# Side-chain substitutions in a minibinder against LolB

The target was LolB from Chromohalobacter salexigens, an outer-membrane lipoprotein whose family receives other lipoproteins and anchors them in that membrane. The site was a largely hydrophobic surface of β-strands, flanked by helices and by loops bearing aromatic and acidic side chains.

Target sequence: CASQAPSPDQSRDRGDWEAQIERLQTLDAWSLAGKVGLRTNEGSESANIDWQQRPDTYRILISGPFGAGRTLLTGRPGAVTLTNGEGRFEAETPEALMEQQLGWSLPISALDYWVRGLPAPEGGERIEHDEQGFPQQLRQFGWTIEYRDWTRADTLWMPRRLVMTYGELRATLVANQWQLLSDT

The binder had 67 residues arranged in two helices.

Starting sequence: SKSLEEMYQEFMDRMPEMIKRLLRERRELRKKGKKGKKMKRLNNKLDIAIIIVIPMPMYVISMAQNN

Predicted starting complex, target first:
């Protein structure tokens, strides 16, 4: 566009984190495309991820190479659906579905905060920061979340690579593309 | 009786072992050259684990709400 002002240097500067915290906390619509992985001393697994988050709904699709092994999780208040090669499974909450499928209950929404660089609500977090004041390591609830890289999405700095560990379990998320969908 | 923290810890300790078990079972089936329904079920469970594990840090939110 002919009227667009030149962009300044897009490196992360000291103070940028503090300036964006409130906007990250209120960001409630976004999408993320990238890769996820799990690794233990017994082996590893990885997949592509497409995660669409809206204020009351979400859609998380993971798939293997060439689209093999699609697993889709969709949710809204009162209804969560998991669809994979074995069928379609429904529950009233993500916790109930997790218990059904894996034998324990977990709320799905925690990663929503961590992929944005925020601790989940409830406190108990410890945050170490890098030289530019951005989170470098977040420890919460026995997990260690390492923010290995940051990327500019619209006017916000979003995590690019997360490494999440609990004991010998290592999970990775690489965000190849963010779309921030906050309204005006 | 068990505290909320102890229940959380027991819950979290089982999760990595379950994932390790799934990965170990898949490795053993691959050694045998198996590609059948059991391998498909293991792969589906691993996909579910990926989707579920990434939000695992929310365990404490759920546990705290039960105070």

In the starting model, binder helix 1 laid methionines against target W104, W143 and Y166, and its basic residues paired with target E42, E45 and E168. Helix 2 set a run of isoleucines against target V36, L38, I62 and L73.

All structures and effects on binding described here came from a predictive model, and none was measured in the laboratory. Each mutant was made from the best design so far and compared with it.

## 1. R41N

Binder R41, in helix 2, only grazed target E86. Replacing it with asparagine was predicted to destabilize the complex, and the starting design was retained. The mutant could not be placed reliably on the target. A lost attraction to E86 may have mattered, but so marginal a contact explains little.

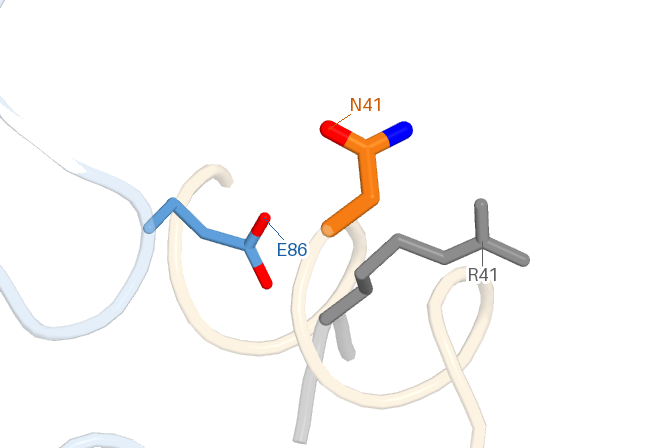
Binder substitution R41N near target E86, with the old side chain in gray, the new one in orange and the target's residues in blue. In every panel, a dashed line is a polar contact in that particular model; the text goes by what most predictions agree on, which may be fewer bonds.

## 2. D13W/R26N/M58F

Binder D13 brushed target Y166, and binder M58 rested on target A110. Binder R26 formed a salt bridge with target E45 and a hydrogen bond to the backbone of target S44. Predicted binding was reduced, and the substitutions were dropped. No dependable model of the complex emerged. Loss of the arginine's polar bonds is one possible cause, but its effect could not be separated from that of the two added aromatic side chains.

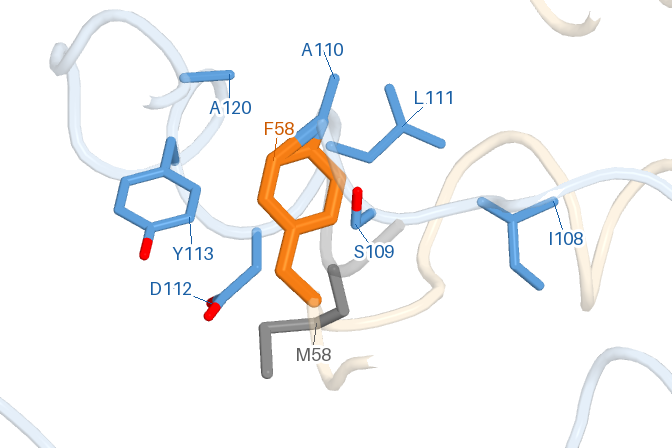
Binder M58F near target I108, A110, L111 and Y113, with the old binder laid onto the new pose.

## 3. L23F/Y59F/I61A

Binder L23 lay along target T40, E42, G43 and S44, while binder Y59 and I61 touched target L106 and E122, respectively. Predicted binding was essentially unchanged, so the starting design stayed. In a shifted pose, binder F23 additionally reached target L38 and E45, binder F59 moved to target D56 and P77, and binder A61 had no lasting contact. Losses elsewhere, including that between binder F11 and target W104, may have offset the gains.

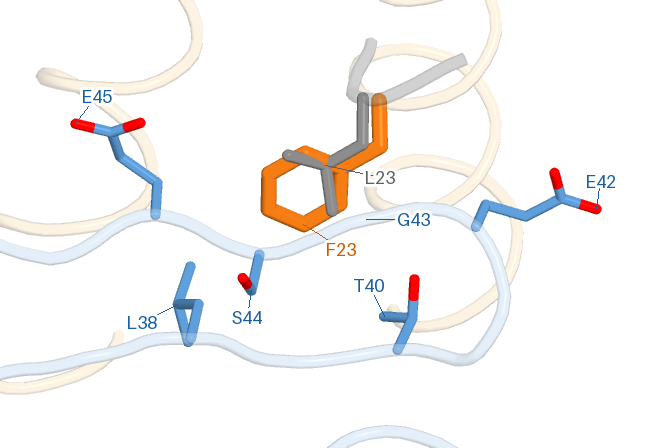
Binder L23F beside target L38, T40 and E42 through E45.

## 4. N44Q

Binder N44, in helix 2, leaned on target E86. Lengthening it to glutamine left computed binding about level, and the substitution was not kept. The longer amide also reached target N84, and the binder shifted. Binder Y8 gained a hydrogen bond to target W143 while binder F11 and M15 left target W104, apparently an even exchange.

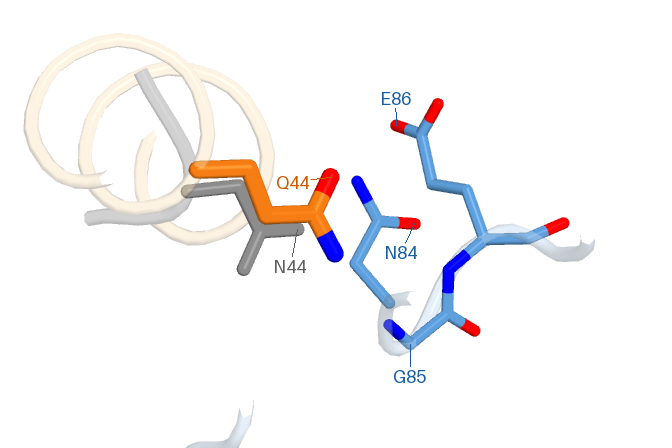
Binder N44Q with target N84, G85 and E86.

## 5. P57Y

Binder P57, in helix 2, sat against target W114 and W143. Tyrosine here was disfavored by the calculation and was discarded. The mutant's placement was too uncertain to assign new contacts. A large ring may simply not have fitted where compact proline met two tryptophans.

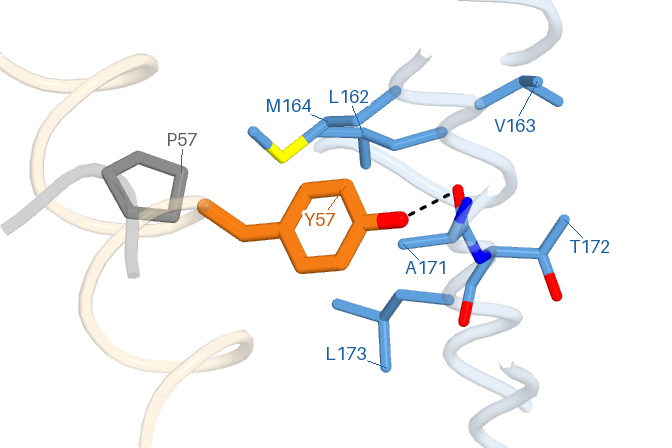
Binder P57Y near target L162, M164, A171 and L173, with the old binder laid onto the new pose.

## 6. P16L

Binder P16, in the middle of helix 1, touched target Y166 and L169. Leucine was predicted to stabilize the complex greatly, and this mutant became the best design so far. Binder L16 contacted only target L169, so added contacts did not explain the gain. Proline lacks the backbone NH needed for a helical hydrogen bond, whereas leucine forms helices readily. The substitution probably made helix 1 more regular while keeping its face hydrophobic.

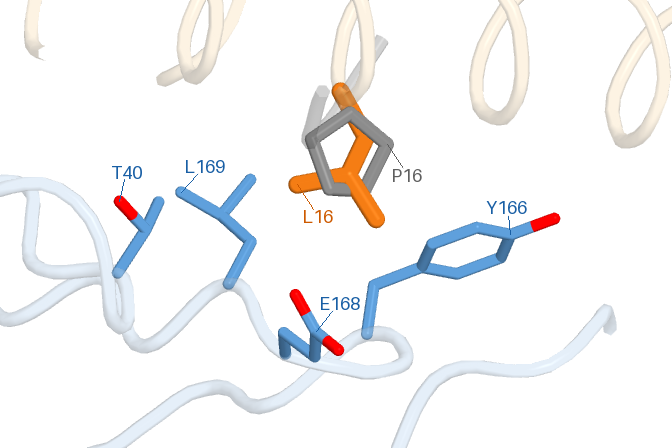
Binder P16L among target T40, Y166, E168 and L169.

## 7. R14M/L16K/I50W

Binder R14 touched target W104, binder L16 touched target L169, and binder I50 lay against target L38 and E45. Computed binding went down sharply, and the P16L design was retained.

Binder M14 still met target W104, and binder K16 added a salt bridge to target E168. Binder W50 spread onto target G37, S46, A47 and I62. The pose shifted, however, drawing binder E5 and Q9 off target F141 and bringing binder E17 near the like charge of target E168. The bulky indole may have displaced the binder, or lysine may have suited a hydrophobic position poorly, but neither was tested alone.

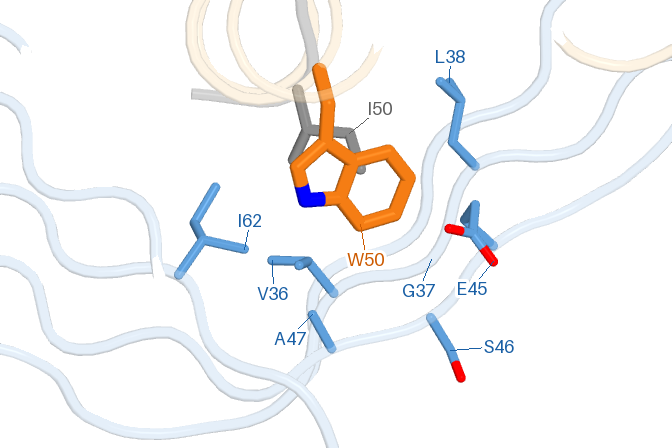
Binder I50W with target V36, L38, E45, A47 and I62.

## 8. D47Y

Binder D47, in helix 2, held its negative charge close to target E45. Tyrosine was predicted to improve binding and was carried forward with P16L. Its ring contacted target E45, A47, I62, S63 and G69, and its hydroxyl formed a hydrogen bond to the backbone of target G64. Farther along the helix, binder V60 gained contacts with target Q140 and I145. The likely benefit was twofold: the substitution removed a repulsion and filled space that aspartate could not reach.

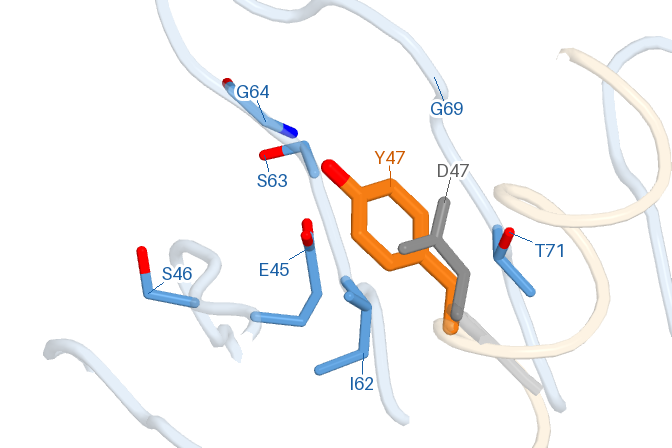
Binder D47Y among target E45, I62, S63, G64 and G69.

## 9. Q9R

Binder Q9, in helix 1, rested on target F141 and used its backbone to hydrogen-bond with target Y166. With arginine, predicted binding was about the same, and P16L/D47Y remained the best design so far. Both interactions survived, probably because either long side chain could lie against the ring and the hydrogen bond needed only the backbone.

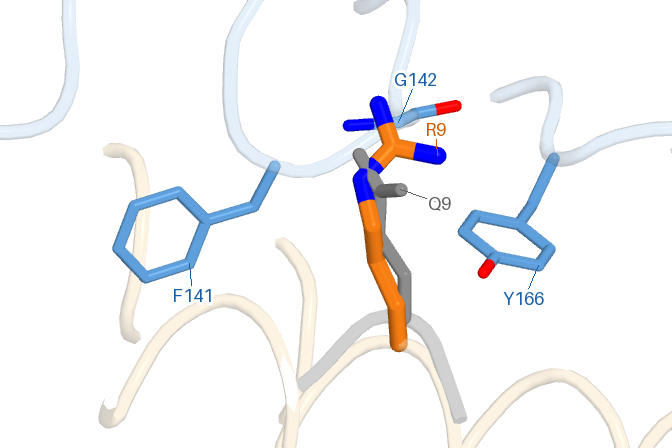
Binder Q9R beside target F141, G142 and Y166.

## 10. Y8M/R14K/V60M

Binder Y8 nestled among target L111, W114, F141 and W143, hydrogen-bonding to W143. Binder R14 touched target W104, and binder V60 met target L138, Q140, F141 and I145. Together the substitutions were predicted to impair binding, and none was kept.

Binder M8 retained only target F141, while binder K14 stayed on target W104. In the altered pose, binder M60 moved to target P107, I108 and S109, and binder Y47 lost its hydrogen bond to target G64. Disruption of the aromatic cluster or of the valine's packing could each account for the result.

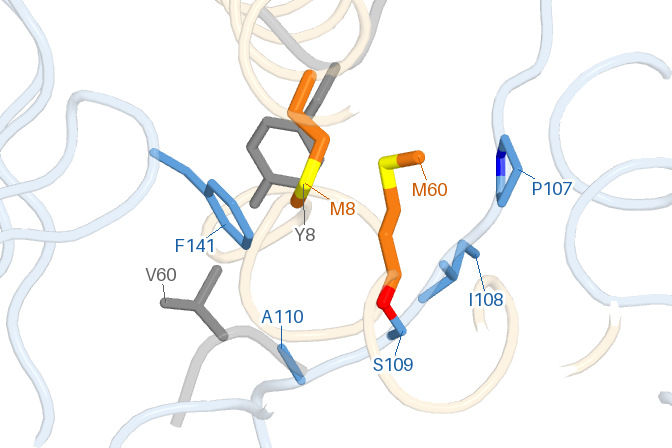
Binder V60M and Y8M with target P107 through A110 and F141, with the old binder laid onto the new pose.

## 11. I51L

Binder I51, in helix 2, pressed against target strand residues I60, I62, T71 and L73. Its isomer leucine was slightly disfavored by the calculation, so isoleucine stayed. Leucine touched the same residues, but the binder shifted, separating its E5 and Q9 from target F141 and its M18 from target W104. Moving the side chain's branch point may have subtly changed how the helix sat on the sheet.

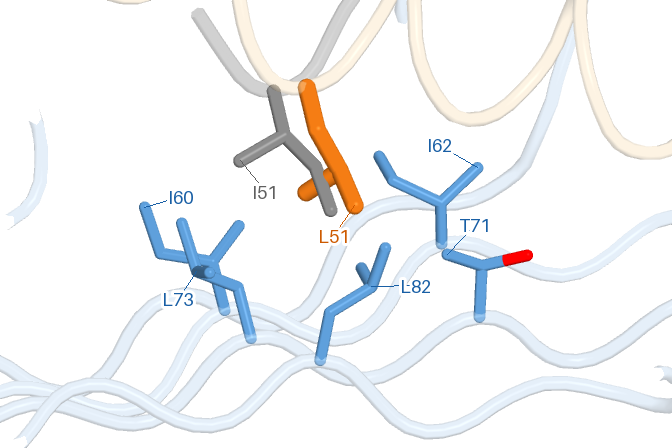
Binder I51L with target I60, I62, T71, L73 and L82.

## 12. E5Q

Binder E5, early in helix 1, contacted target F141. Glutamine made no appreciable difference to computed binding and was not adopted. It preserved the contact, suggesting that the negative charge mattered little beside this ring.

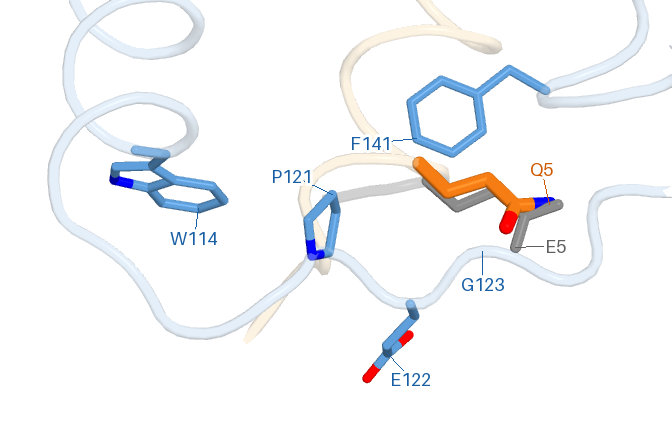
Binder E5Q near target W114, P121, E122 and F141.

## 13. S62I

Binder S62, late in helix 2, scarcely reached target G117. Isoleucine was neither favored nor disfavored by the calculation, and serine was retained. The new side chain found no consistent partner on the target, so its extra hydrophobic surface presumably went unused.

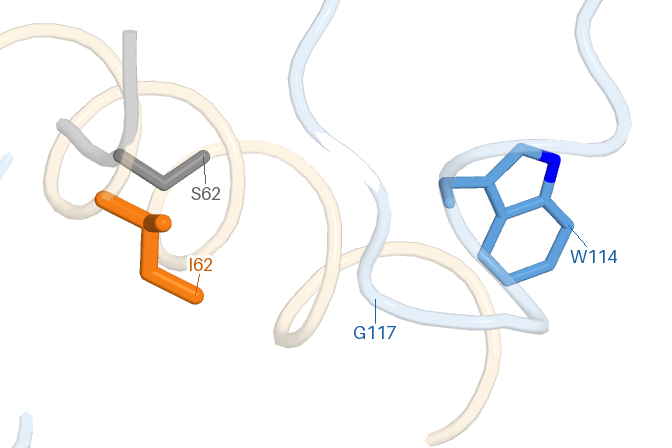
Binder S62I near target W114 and G117.

## 14. Q9R/N43Q/P57A

Binder Q9 contacted target F141 and Y166, binder N43 in helix 2 had no steady partner, and binder P57 now lay against target W143, I145 and M164. Predicted binding was greatly improved, and all three substitutions entered the best design so far.

Binder R9 kept the existing interactions, binder Q43 formed a hydrogen bond to target E45, and binder A57 fitted against target W143 and M164. Because Q9R alone had been neutral, the other two substitutions were the likelier contributors, although neither was isolated. Glutamine offered extra reach, and alanine may have steadied the helix while fitting a space that seemed too tight for tyrosine.

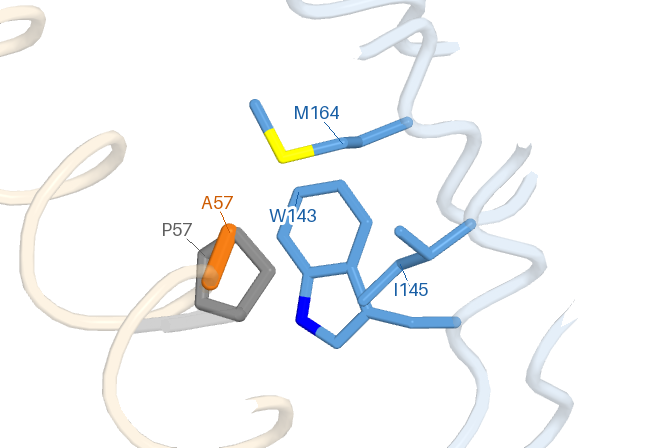
Binder P57A with target W143, I145 and M164.

## 15. P55I

Binder P55, in helix 2, touched target W51. With isoleucine, computed binding held about steady, and proline was kept. Binder I55 also reached target I60, but binder I50 lost target I62 and binder I51 lost target T71. These losses may have cancelled any benefit from removing a helical proline.

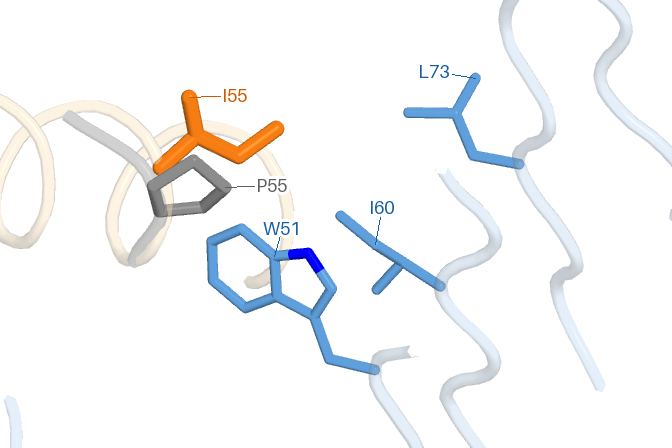
Binder P55I with target W51, I60 and L73.

## 16. R27T

Binder R27, late in helix 1, formed a salt bridge with target E42 and a hydrogen bond to its backbone. Threonine left predicted binding essentially unchanged and was not carried forward. It made only a glancing contact with E42. The lost bonds may have been worth little because water competes for such loop residues, or because binder R24 could pair with the same glutamate.

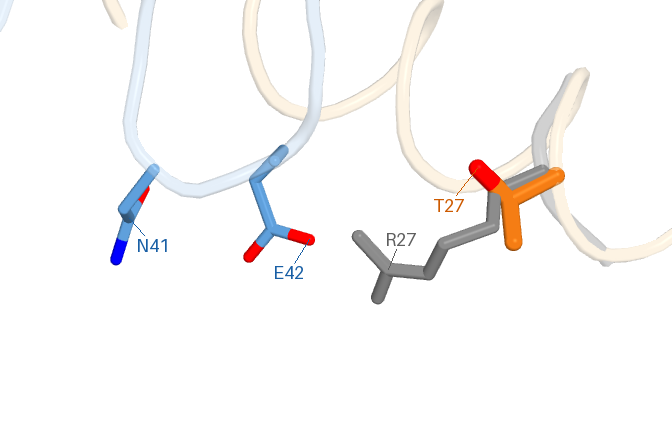
Binder R27T beside target N41 and E42.

## The resulting design

The best design overall was mutant 14, which carried Q9R/P16L/N43Q/D47Y/P57A. Its interface was modelled with confidence, and its predicted binding was far better than that of the starting design.

Final sequence: SKSLEEMYREFMDRMLEMIKRLLRERRELRKKGKKGKKMKRLQNKLYIAIIIVIPMAMYVISMAQNN

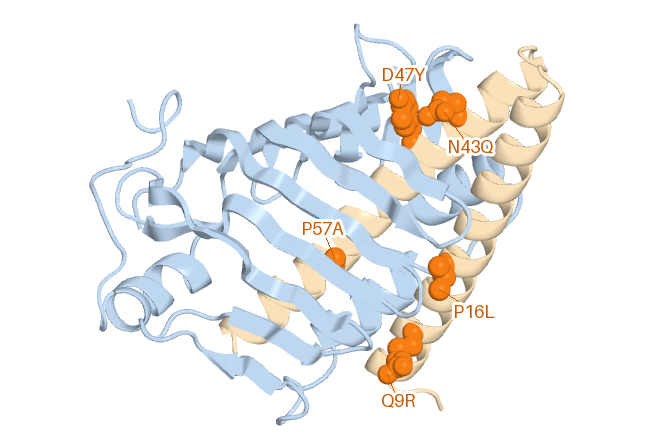
The whole final complex, with the target in pale blue, the binder in pale orange and the side chains that differ from the start as orange spheres.

## What the predictions favor against LolB

The predictions favored a broad hydrophobic interface with a polar edge. In helix 1, binder Y8 and M12 met the target's aromatic patch of F141, W143 and Y166, while binder M15 and M18 covered target W104. In helix 2, the branched aliphatic residues I48, I50, I51, V53 and I54 lined the target's strands, with isoleucine slightly preferred to leucine at binder position 51. Many of these roles rest on modelled contacts alone.

The clearest predicted preferences were for a helix-forming hydrophobic residue, leucine, at binder position 16, and for tyrosine in place of an acid at position 47, beside target E45. A small residue at binder position 57 and a long amide at 43 were favored as part of a combination. Binder positions 5, 9, 27, 44, 55 and 62 tolerated the single substitutions tried, so not every proline was a liability, nor every salt bridge essential.

The calculations argued against a large ring at binder position 57 and against exchanging binder R41 for asparagine. Less directly, they cautioned against combinations that removed binder Y8, R26 or V60, placed a charge at position 16 or enlarged position 50. Extra local contacts did not improve predicted binding when they came with a shift that pulled the rest of the binder from its partners.